Nanobody variants against a cytosolic protein from Eubacteriales

Target, a cytosolic protein from Eubacteriales: MTHSSVGDFTYNPKTGAVSKMKGGGHGQANIEFLEANGLEYNIVKVYDNGVRIGNIPDHKVKAKRTGTNQSWFPESWSESDIAKAGAYIGNLLENVNAADGVTVFGNYNGVRVGVIRTNGRISTIFPDAASQP

Starting nanobody binder, numbered sequentially along the chain: DVQLVESGGGLVQPGGSLRLSCAASGFISSLRVMGWFRQAPGKEREFIGAIIVRYGVTFYAVSVKGRFTISRDNSKNTLYLQMNSLRPEDTAVYYCAASTGRAFRSSEDITYWGQGTLVTVSS

The predicted pose of the binder on its target:
Amino acid sequence: MTHSSVGDFTYNPKTGAVSKMKGGGHGQANIEFLEANGLEYNIVKVYDNGVRIGNIPDHKVKAKRTGTNQSWFPESWSESDIAKAGAYIGNLLENVNAADGVTVFGNYNGVRVGVIRTNGRISTIFPDAASQP
Amino acid sequence: DVQLVESGGGLVQPGGSLRLSCAASGFISSLRVMGWFRQAPGKEREFIGAIIVRYGVTFYAVSVKGRFTISRDNSKNTLYLQMNSLRPEDTAVYYCAASTGRAFRSSEDITYWGQGTLVTVSS
Repeated sequence: MTHSSVGDFTYNPKTGAVSKMKGGGHGQANIEFLEANGLEYNIVKVYDNGVRIGNIPDHKVKAKRTGTNQSWFPESWSESDIAKAGAYIGNLLENVNAADGVTVFGNYNGVRVGVIRTNGRISTIFPDAASQP
Repeated sequence: DVQLVESGGGLVQPGGSLRLSCAASGFISSLRVMGWFRQAPGKEREFIGAIIVRYGVTFYAVSVKGRFTISRDNSKNTLYLQMNSLRPEDTAVYYCAASTGRAFRSSEDITYWGQGTLVTVSS
């Protein structure tokens, strides 16, 4: 769950300082980690349900550095809330047999949530950046 | 206000281990990040590591990564620094630090300091 909540990072080998974000990072814990370590993030839009979208300039993935390709769950969502959403959506009858790497969607507690499996297990849980209720 | 009181410092041989404690009291619900700094004689205070209180996420300076571990006991409001594989260059006064703000990178970000506890690593 750390991947989908805090996210994954690289580190400067000389100083040990957090360098770039690698992926995941859809929880409020990601934002707090970015702030504690002096990494910039930009919230471009906040949906009515509290989902936030934007970018992280120090991201390894070019598409996430500008625009609205990074999404964050509402601030009030804990790591447990994110995990429960992923489990619920990933195990819906229409989704449970989805192939690895295929994004499946559903609604959980008023949020449209995307779920991706890797090696048969739920690996990525994120709020849909393009559409919310 | 918040008070931070360190304990557990002392003399230890190279390669040894030591665990420091930092008891927090007062208005501790305001704290966002807690962590450790150290100051060797004649040097500036050096960031060691920190924990984001709400999420328990830790991060460390390169000089101690893999050797030092920060943990927190929420029920006792106590922050710990487990120091393993100690070296003479780890000799310093170790300070518990806490911030109510968003950043925890340098001394300027710190809201509250403890009094410090001396760790001496010598054969």

All structures and binding changes described here are computed predictions, and none is measured.

Trial 1 changes the binder's tyrosine 55 to glycine in CDR2, removing a ring that rests against target Gln28, Ala29 and Glu32. The result is a predicted loss, and the starting design remains the parent. The variant cannot be placed reliably on the target, perhaps because glycine leaves this helical surface uncovered and loosens the loop.

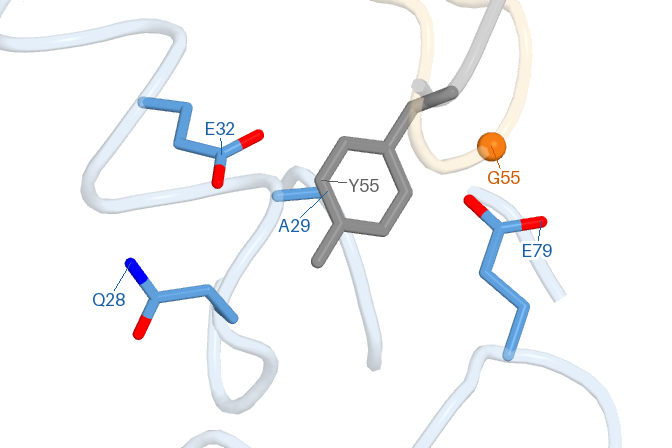
Tyrosine 55 to glycine, with the old side chain in gray, the new residue in orange and target Gln28, Ala29, Glu32 and Glu79 in blue. Only one of the repeated predictions is pictured each time, with dashes for its possible hydrogen bonds; the discussion ignores those that don't recur across predictions.

Trial 2 combines arginine 32 to tyrosine in CDR1 with serine 106 to leucine in CDR3. Binder Arg32 forms salt bridges with target Glu32 and Glu35, while the serine has no steady contact. A large loss is predicted, and neither edit is kept. The binding mode becomes uncertain. Removing a positive charge beside two carboxylates is a plausible cause, although the edits cannot be separated.

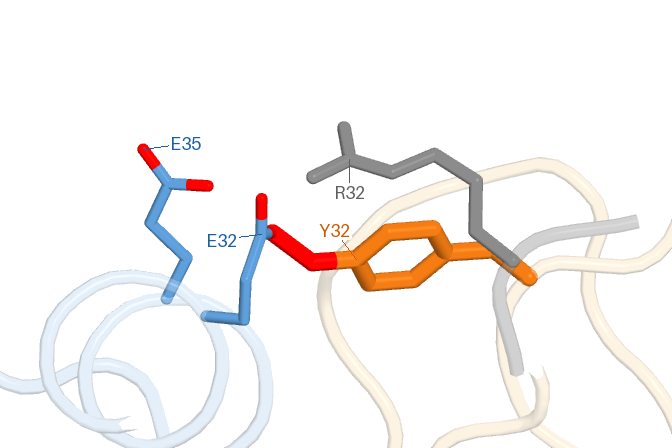
Arginine 32 to tyrosine, with target Glu32 and Glu35.

Trial 3 pairs phenylalanine 59 to asparagine in CDR2 with arginine 102 to histidine in CDR3. The phenylalanine lies against target Phe33, Ala36 and Asn37. The arginine runs along target Glu35, forming a salt bridge, and shares a backbone hydrogen bond with Ala36. The pair gives a large predicted loss and is dropped. No dependable complex emerges, and either edit could be responsible: asparagine gives up hydrophobic surface, while histidine is shorter than arginine and mostly uncharged.

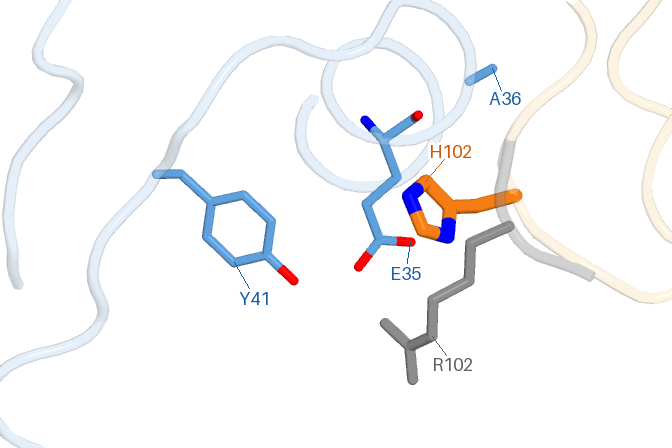
Arginine 102 to histidine, overlaid on the parent's pose, with target Glu35, Ala36 and Tyr41.

Trial 4 changes phenylalanine 104 to valine in CDR3, where the binder's backbone hydrogen bonds to that of target Ala36. The predicted loss is large, and the parent stands. The variant's placement is unreliable. A backbone contact does not explain a side-chain preference, but the ring may help shape the loop that presents it.

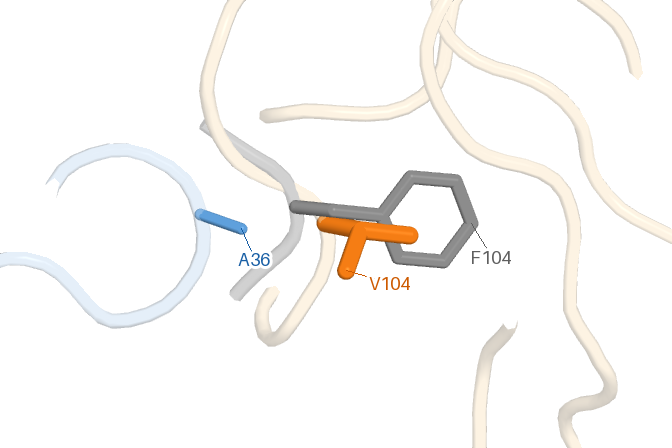
Phenylalanine 104 to valine, with target Ala36.

In trial 5 the edit is threonine 58 to isoleucine, at a CDR2 position with no steady target contact. It brings a large predicted loss and is discarded. No trustworthy pose results, and the contacts offer no explanation. The small, polar threonine may matter to the binder's own structure.

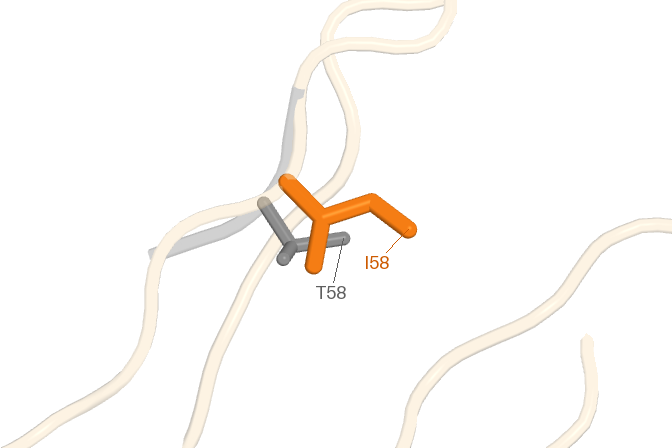
Threonine 58 to isoleucine, with no target residue close enough to draw.

Trial 6 changes phenylalanine 59 to threonine, replacing the ring that meets target Phe33, Ala36 and Asn37. This edit alone produces a large predicted loss and is not retained. The binder has no well-defined position on the target, which suggests that a small polar side chain cannot cover this largely nonpolar patch of helix.

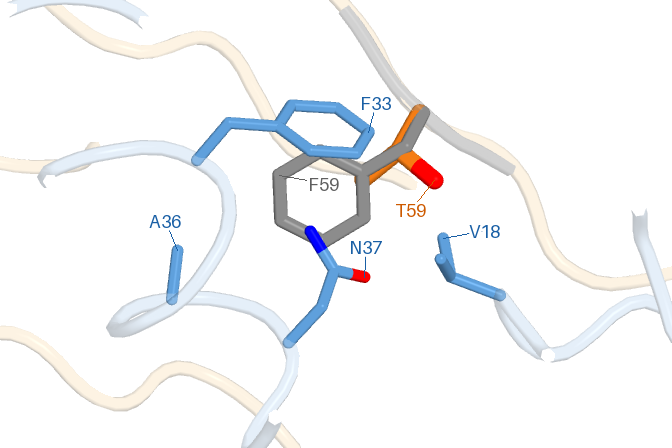
Phenylalanine 59 to threonine, overlaid on the parent's pose, with target Val18, Phe33, Ala36 and Asn37.

Trial 7 joins arginine 32 to tyrosine with isoleucine 52 to valine in CDR2. The arginine pairs with target Glu32 and Glu35, and the isoleucine touches target Glu32 and Phe33. A large predicted loss leaves the parent in place. New contacts cannot be assigned with confidence. The missing charge is again a candidate, though the shorter valine could also contribute.

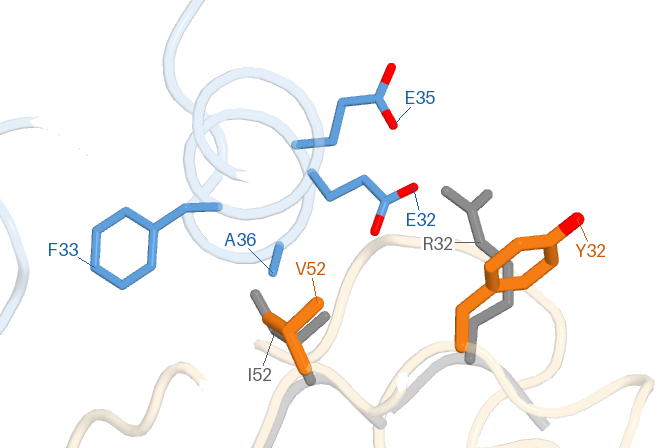
Arginine 32 to tyrosine and isoleucine 52 to valine, with target Glu32, Phe33, Glu35 and Ala36.

Trial 8 changes isoleucine 52 to threonine, at the same contact with target Glu32 and Phe33. Predicted binding is essentially unchanged, and the parent is kept. Threonine loses Phe33 but still touches Glu32 and hydrogen bonds to it. Binder Tyr55 gains hydrogen bonds with target Glu32 and the Glu75 backbone, while its contact with Ala29 passes to binder Val57. Binder Arg32 loses its bridge to target Glu35. The new polar contacts appear to offset what is given up.

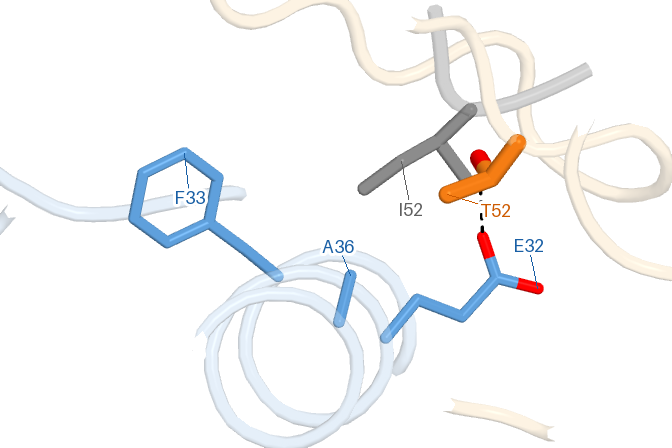
Isoleucine 52 to threonine, with target Glu32, Phe33 and Ala36.

Trial 9 combines valine 57 to leucine in CDR2 with arginine 102 to lysine. The valine touches target Val6 and Phe33, and the arginine engages Glu35 and the Ala36 backbone. The outcome is a predicted gain, and this variant becomes the parent. Both new residues keep their predecessors' contacts, and binder Ile52 now also reaches target Ala36. Leucine may fill the hydrophobic patch better while lysine preserves the salt bridge, but neither can be credited alone.

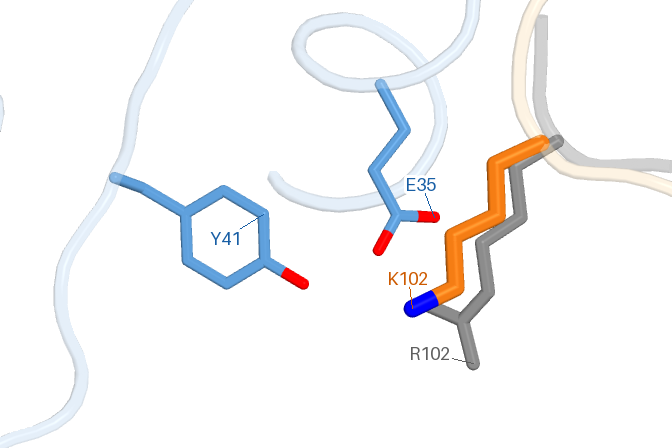
Arginine 102 to lysine, with target Glu35 and Tyr41.

Trial 10 changes threonine 58 to tyrosine. In the new parent, this threonine only grazes target Phe33. A large loss is predicted, so threonine stays. The complex is too uncertain to interpret, but the results for isoleucine and tyrosine together suggest that extra bulk here disturbs the neighboring contact residues, binder positions 57 and 59.

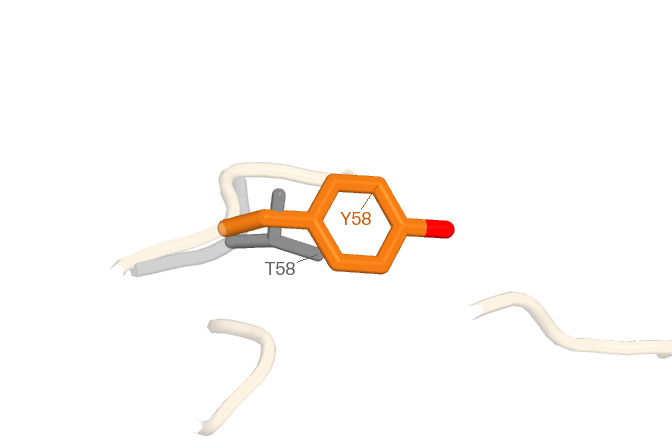
Threonine 58 to tyrosine, with no target residue close enough to draw.

Trial 11 couples arginine 32 to tyrosine with alanine 103 to asparagine in CDR3. In this parent the arginine bridges to target Glu35, and the alanine lightly brushes Glu35 and Ala36. The variant shows a large predicted loss and is set aside. It has no reliable pose. All three variants carrying Tyr32 fare poorly, which points to a need for the positive charge, although each has a second edit.

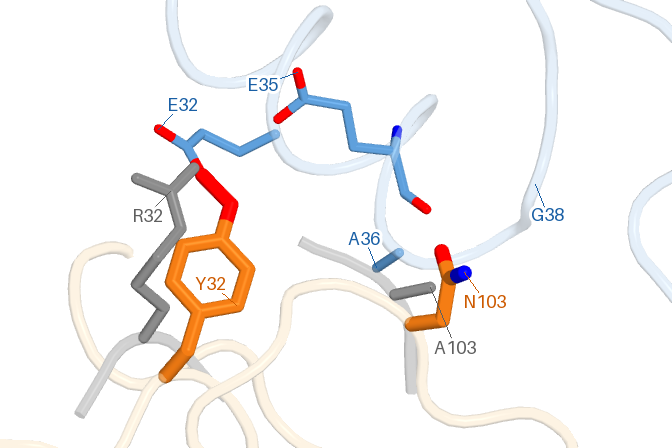
Arginine 32 to tyrosine and alanine 103 to asparagine, with target Glu32, Glu35, Ala36 and Gly38.

Trial 12 changes tyrosine 55 to glutamine, replacing the ring over target Gln28, Ala29 and Glu32. The prediction is about level with the parent, which is retained. Glutamine touches target Ala29 and Glu32 and hydrogen bonds to the latter, but no longer covers Gln28. Binder Arg54 also loses a hydrogen bond to the target's Glu75 backbone. Unlike glycine, glutamine seems long enough to compensate for the missing ring.

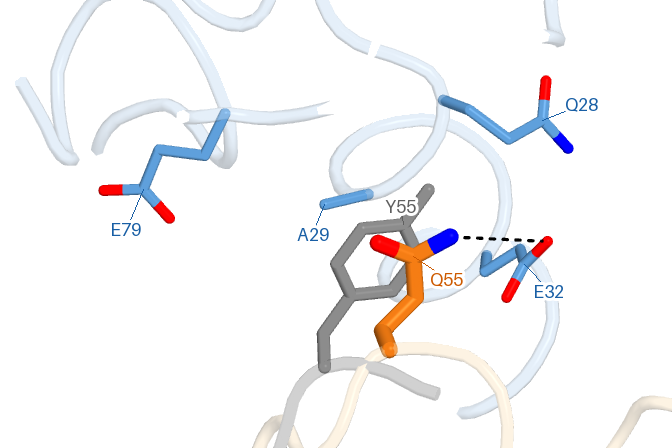
Tyrosine 55 to glutamine, with target Gln28, Ala29, Glu32 and Glu79.

Trial 13 changes tyrosine 55 to phenylalanine, removing only the hydroxyl from the ring that meets target Gln28, Ala29 and Glu32. A predicted gain follows, and the edit is carried forward. The same three residues remain in contact, so the reason is not evident. The hydroxyl may have cost more to desolvate than it returned in interactions.

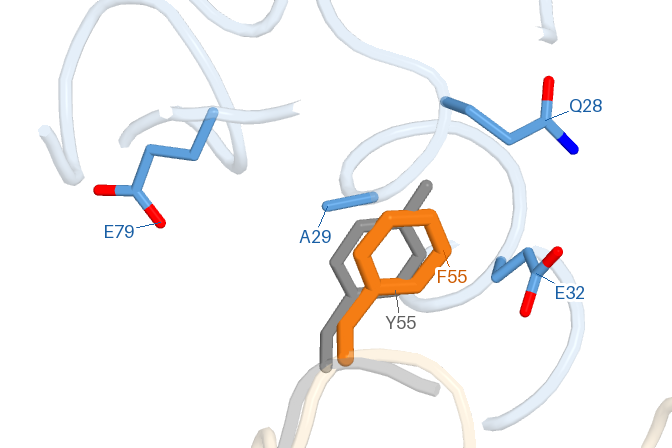
Tyrosine 55 to phenylalanine, with target Gln28, Ala29, Glu32 and Glu79.

Trial 14 changes arginine 54 to alanine in CDR2. The arginine forms salt bridges with target Glu32 and Glu75 and hydrogen bonds to the Glu75 backbone. The predicted loss is large, and the edit is rejected. Alanine makes no steady contact, and although binder Arg32 regains its bridge to target Glu32, this acidic region probably needs the reach and charge of both arginines.

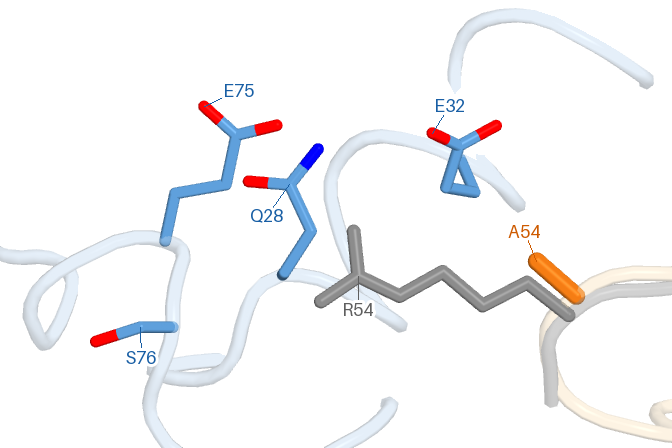
Arginine 54 to alanine, with target Gln28, Glu32, Glu75 and Ser76.

Trial 15 pairs phenylalanine 59 to tryptophan with arginine 105 to leucine in CDR3. The phenylalanine covers target Phe33, Ala36 and Asn37, and the arginine touches Asn37 and Gly38. No appreciable change is predicted, and the parent stands. Tryptophan keeps all three contacts and adds a hydrogen bond to Asn37, while leucine touches only Asn37. Both edits may be tolerated, or their effects may cancel.

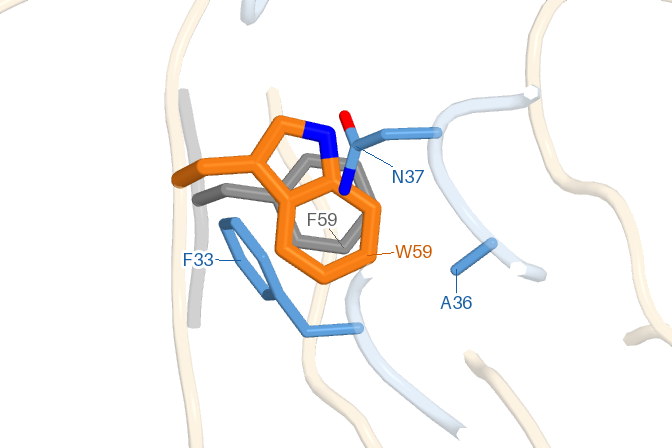
Phenylalanine 59 to tryptophan, with target Phe33, Ala36 and Asn37.

In trial 16 the edit is serine 99 to threonine, at a CDR3 position with no steady target contact. It yields a predicted gain and enters the parent. Threonine makes no steady contact either, so the interface does not explain the result. Its branched side chain may help hold CDR3 in a suitable shape.

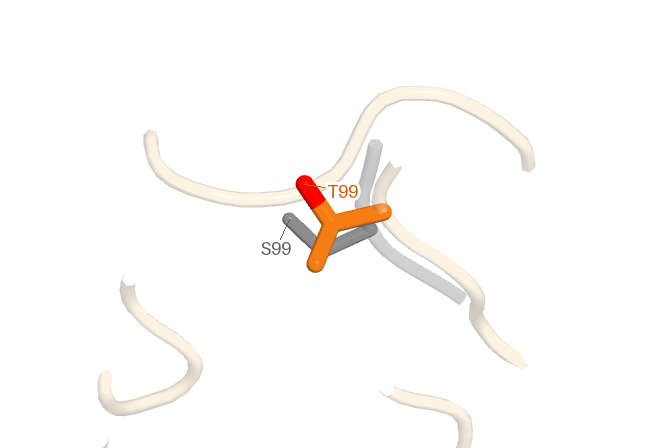
Serine 99 to threonine, with no target residue close enough to draw.

Trial 17 changes phenylalanine 104 to glutamine, at the backbone hydrogen bond with target Ala36. The result is a large predicted loss, and phenylalanine stays. Glutamine is left in marginal contact with Ala36, without that bond, and binder Lys102 loses its salt bridge to target Glu35. Binder Ala103 now touches target Ala36, and binder Arg105 hydrogen bonds to target Asn37. Together with the valine result, this rearrangement suggests that the ring supports the conformation of CDR3.

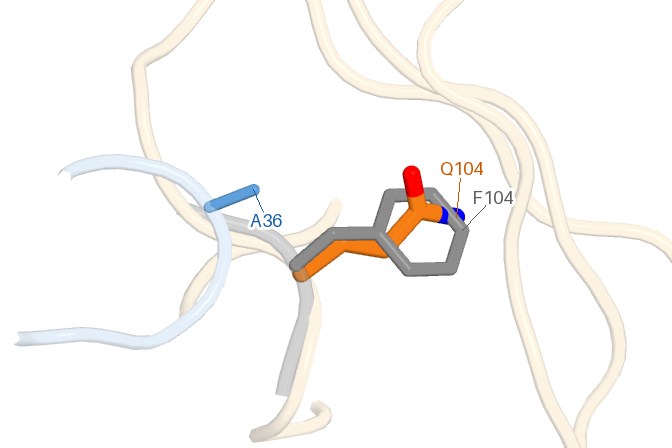
Phenylalanine 104 to glutamine, with target Ala36.

Trial 18 combines isoleucine 52 to methionine with phenylalanine 55 to tyrosine. The isoleucine touches target Glu32, Phe33 and Ala36, and the phenylalanine covers Gln28, Ala29 and Glu32. A large loss is predicted, and neither edit is kept. Methionine loses Ala36, while tyrosine loses Gln28 and hydrogen bonds to Glu32. Binder Arg54 trades its bond to the target's Glu75 backbone for a salt bridge with Glu32. Reversing the edit of trial 13 probably contributes, and the flexible methionine may fit less snugly.

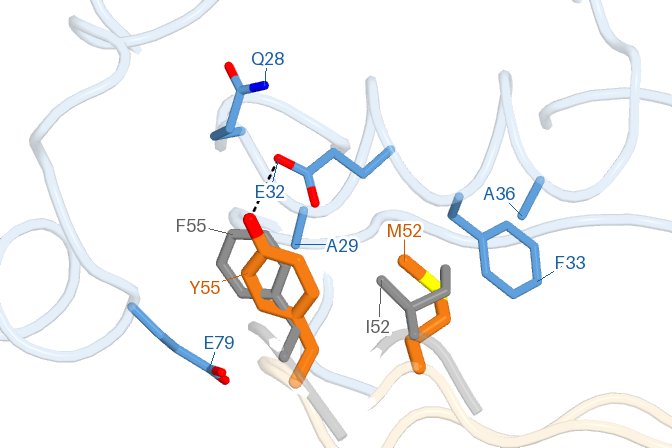
Phenylalanine 55 to tyrosine and isoleucine 52 to methionine, with target Gln28, Ala29, Glu32, Phe33 and Ala36.

The best design overall is the variant from trial 16, with a large predicted gain over the start and a confidently modelled interface. It carries tyrosine 55 to phenylalanine, valine 57 to leucine, serine 99 to threonine and arginine 102 to lysine.

Final sequence: DVQLVESGGGLVQPGGSLRLSCAASGFISSLRVMGWFRQAPGKEREFIGAIIVRFGLTFYAVSVKGRFTISRDNSKNTLYLQMNSLRPEDTAVYYCAATTGKAFRSSEDITYWGQGTLVTVSS

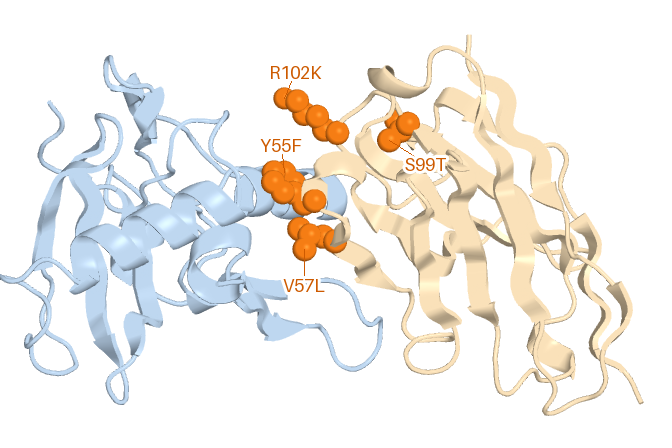
The final complex, with the target in pale blue, the binder in pale orange and the side chains that differ from the start as orange spheres.

The predictions favor a binder that covers the target's helical surface from Gln28 to Asn37 with hydrophobic CDR2 side chains. Binder Phe55 lies over target Gln28, Ala29 and Glu32, binder Leu57 meets target Val6, Ala29 and Phe33, and an aromatic ring at position 59 covers target Phe33, Ala36 and Asn37. Isoleucine suits position 52, where threonine is also tolerated. Binder Val62, in the framework, adds contacts with target Thr15 and Gly16, as binder Arg105 does with Asn37.

Around this patch, the predictions favor long, positively charged side chains: binder Arg32 and Lys102 for target Glu35, and binder Arg54 near target Glu75. In CDR3, positions 102 and 104 hydrogen bond to target Ala36 through the backbone, with phenylalanine preferred at 104 and threonine at 99. The changes to avoid in the binder are glycine at 55, small polar residues at 59, bulkier residues at 58, loss of the ring at 104 and removal of the arginine at 54. Giving up the positive charge at 32 or 102 also looks unfavorable, though that evidence comes only from paired edits.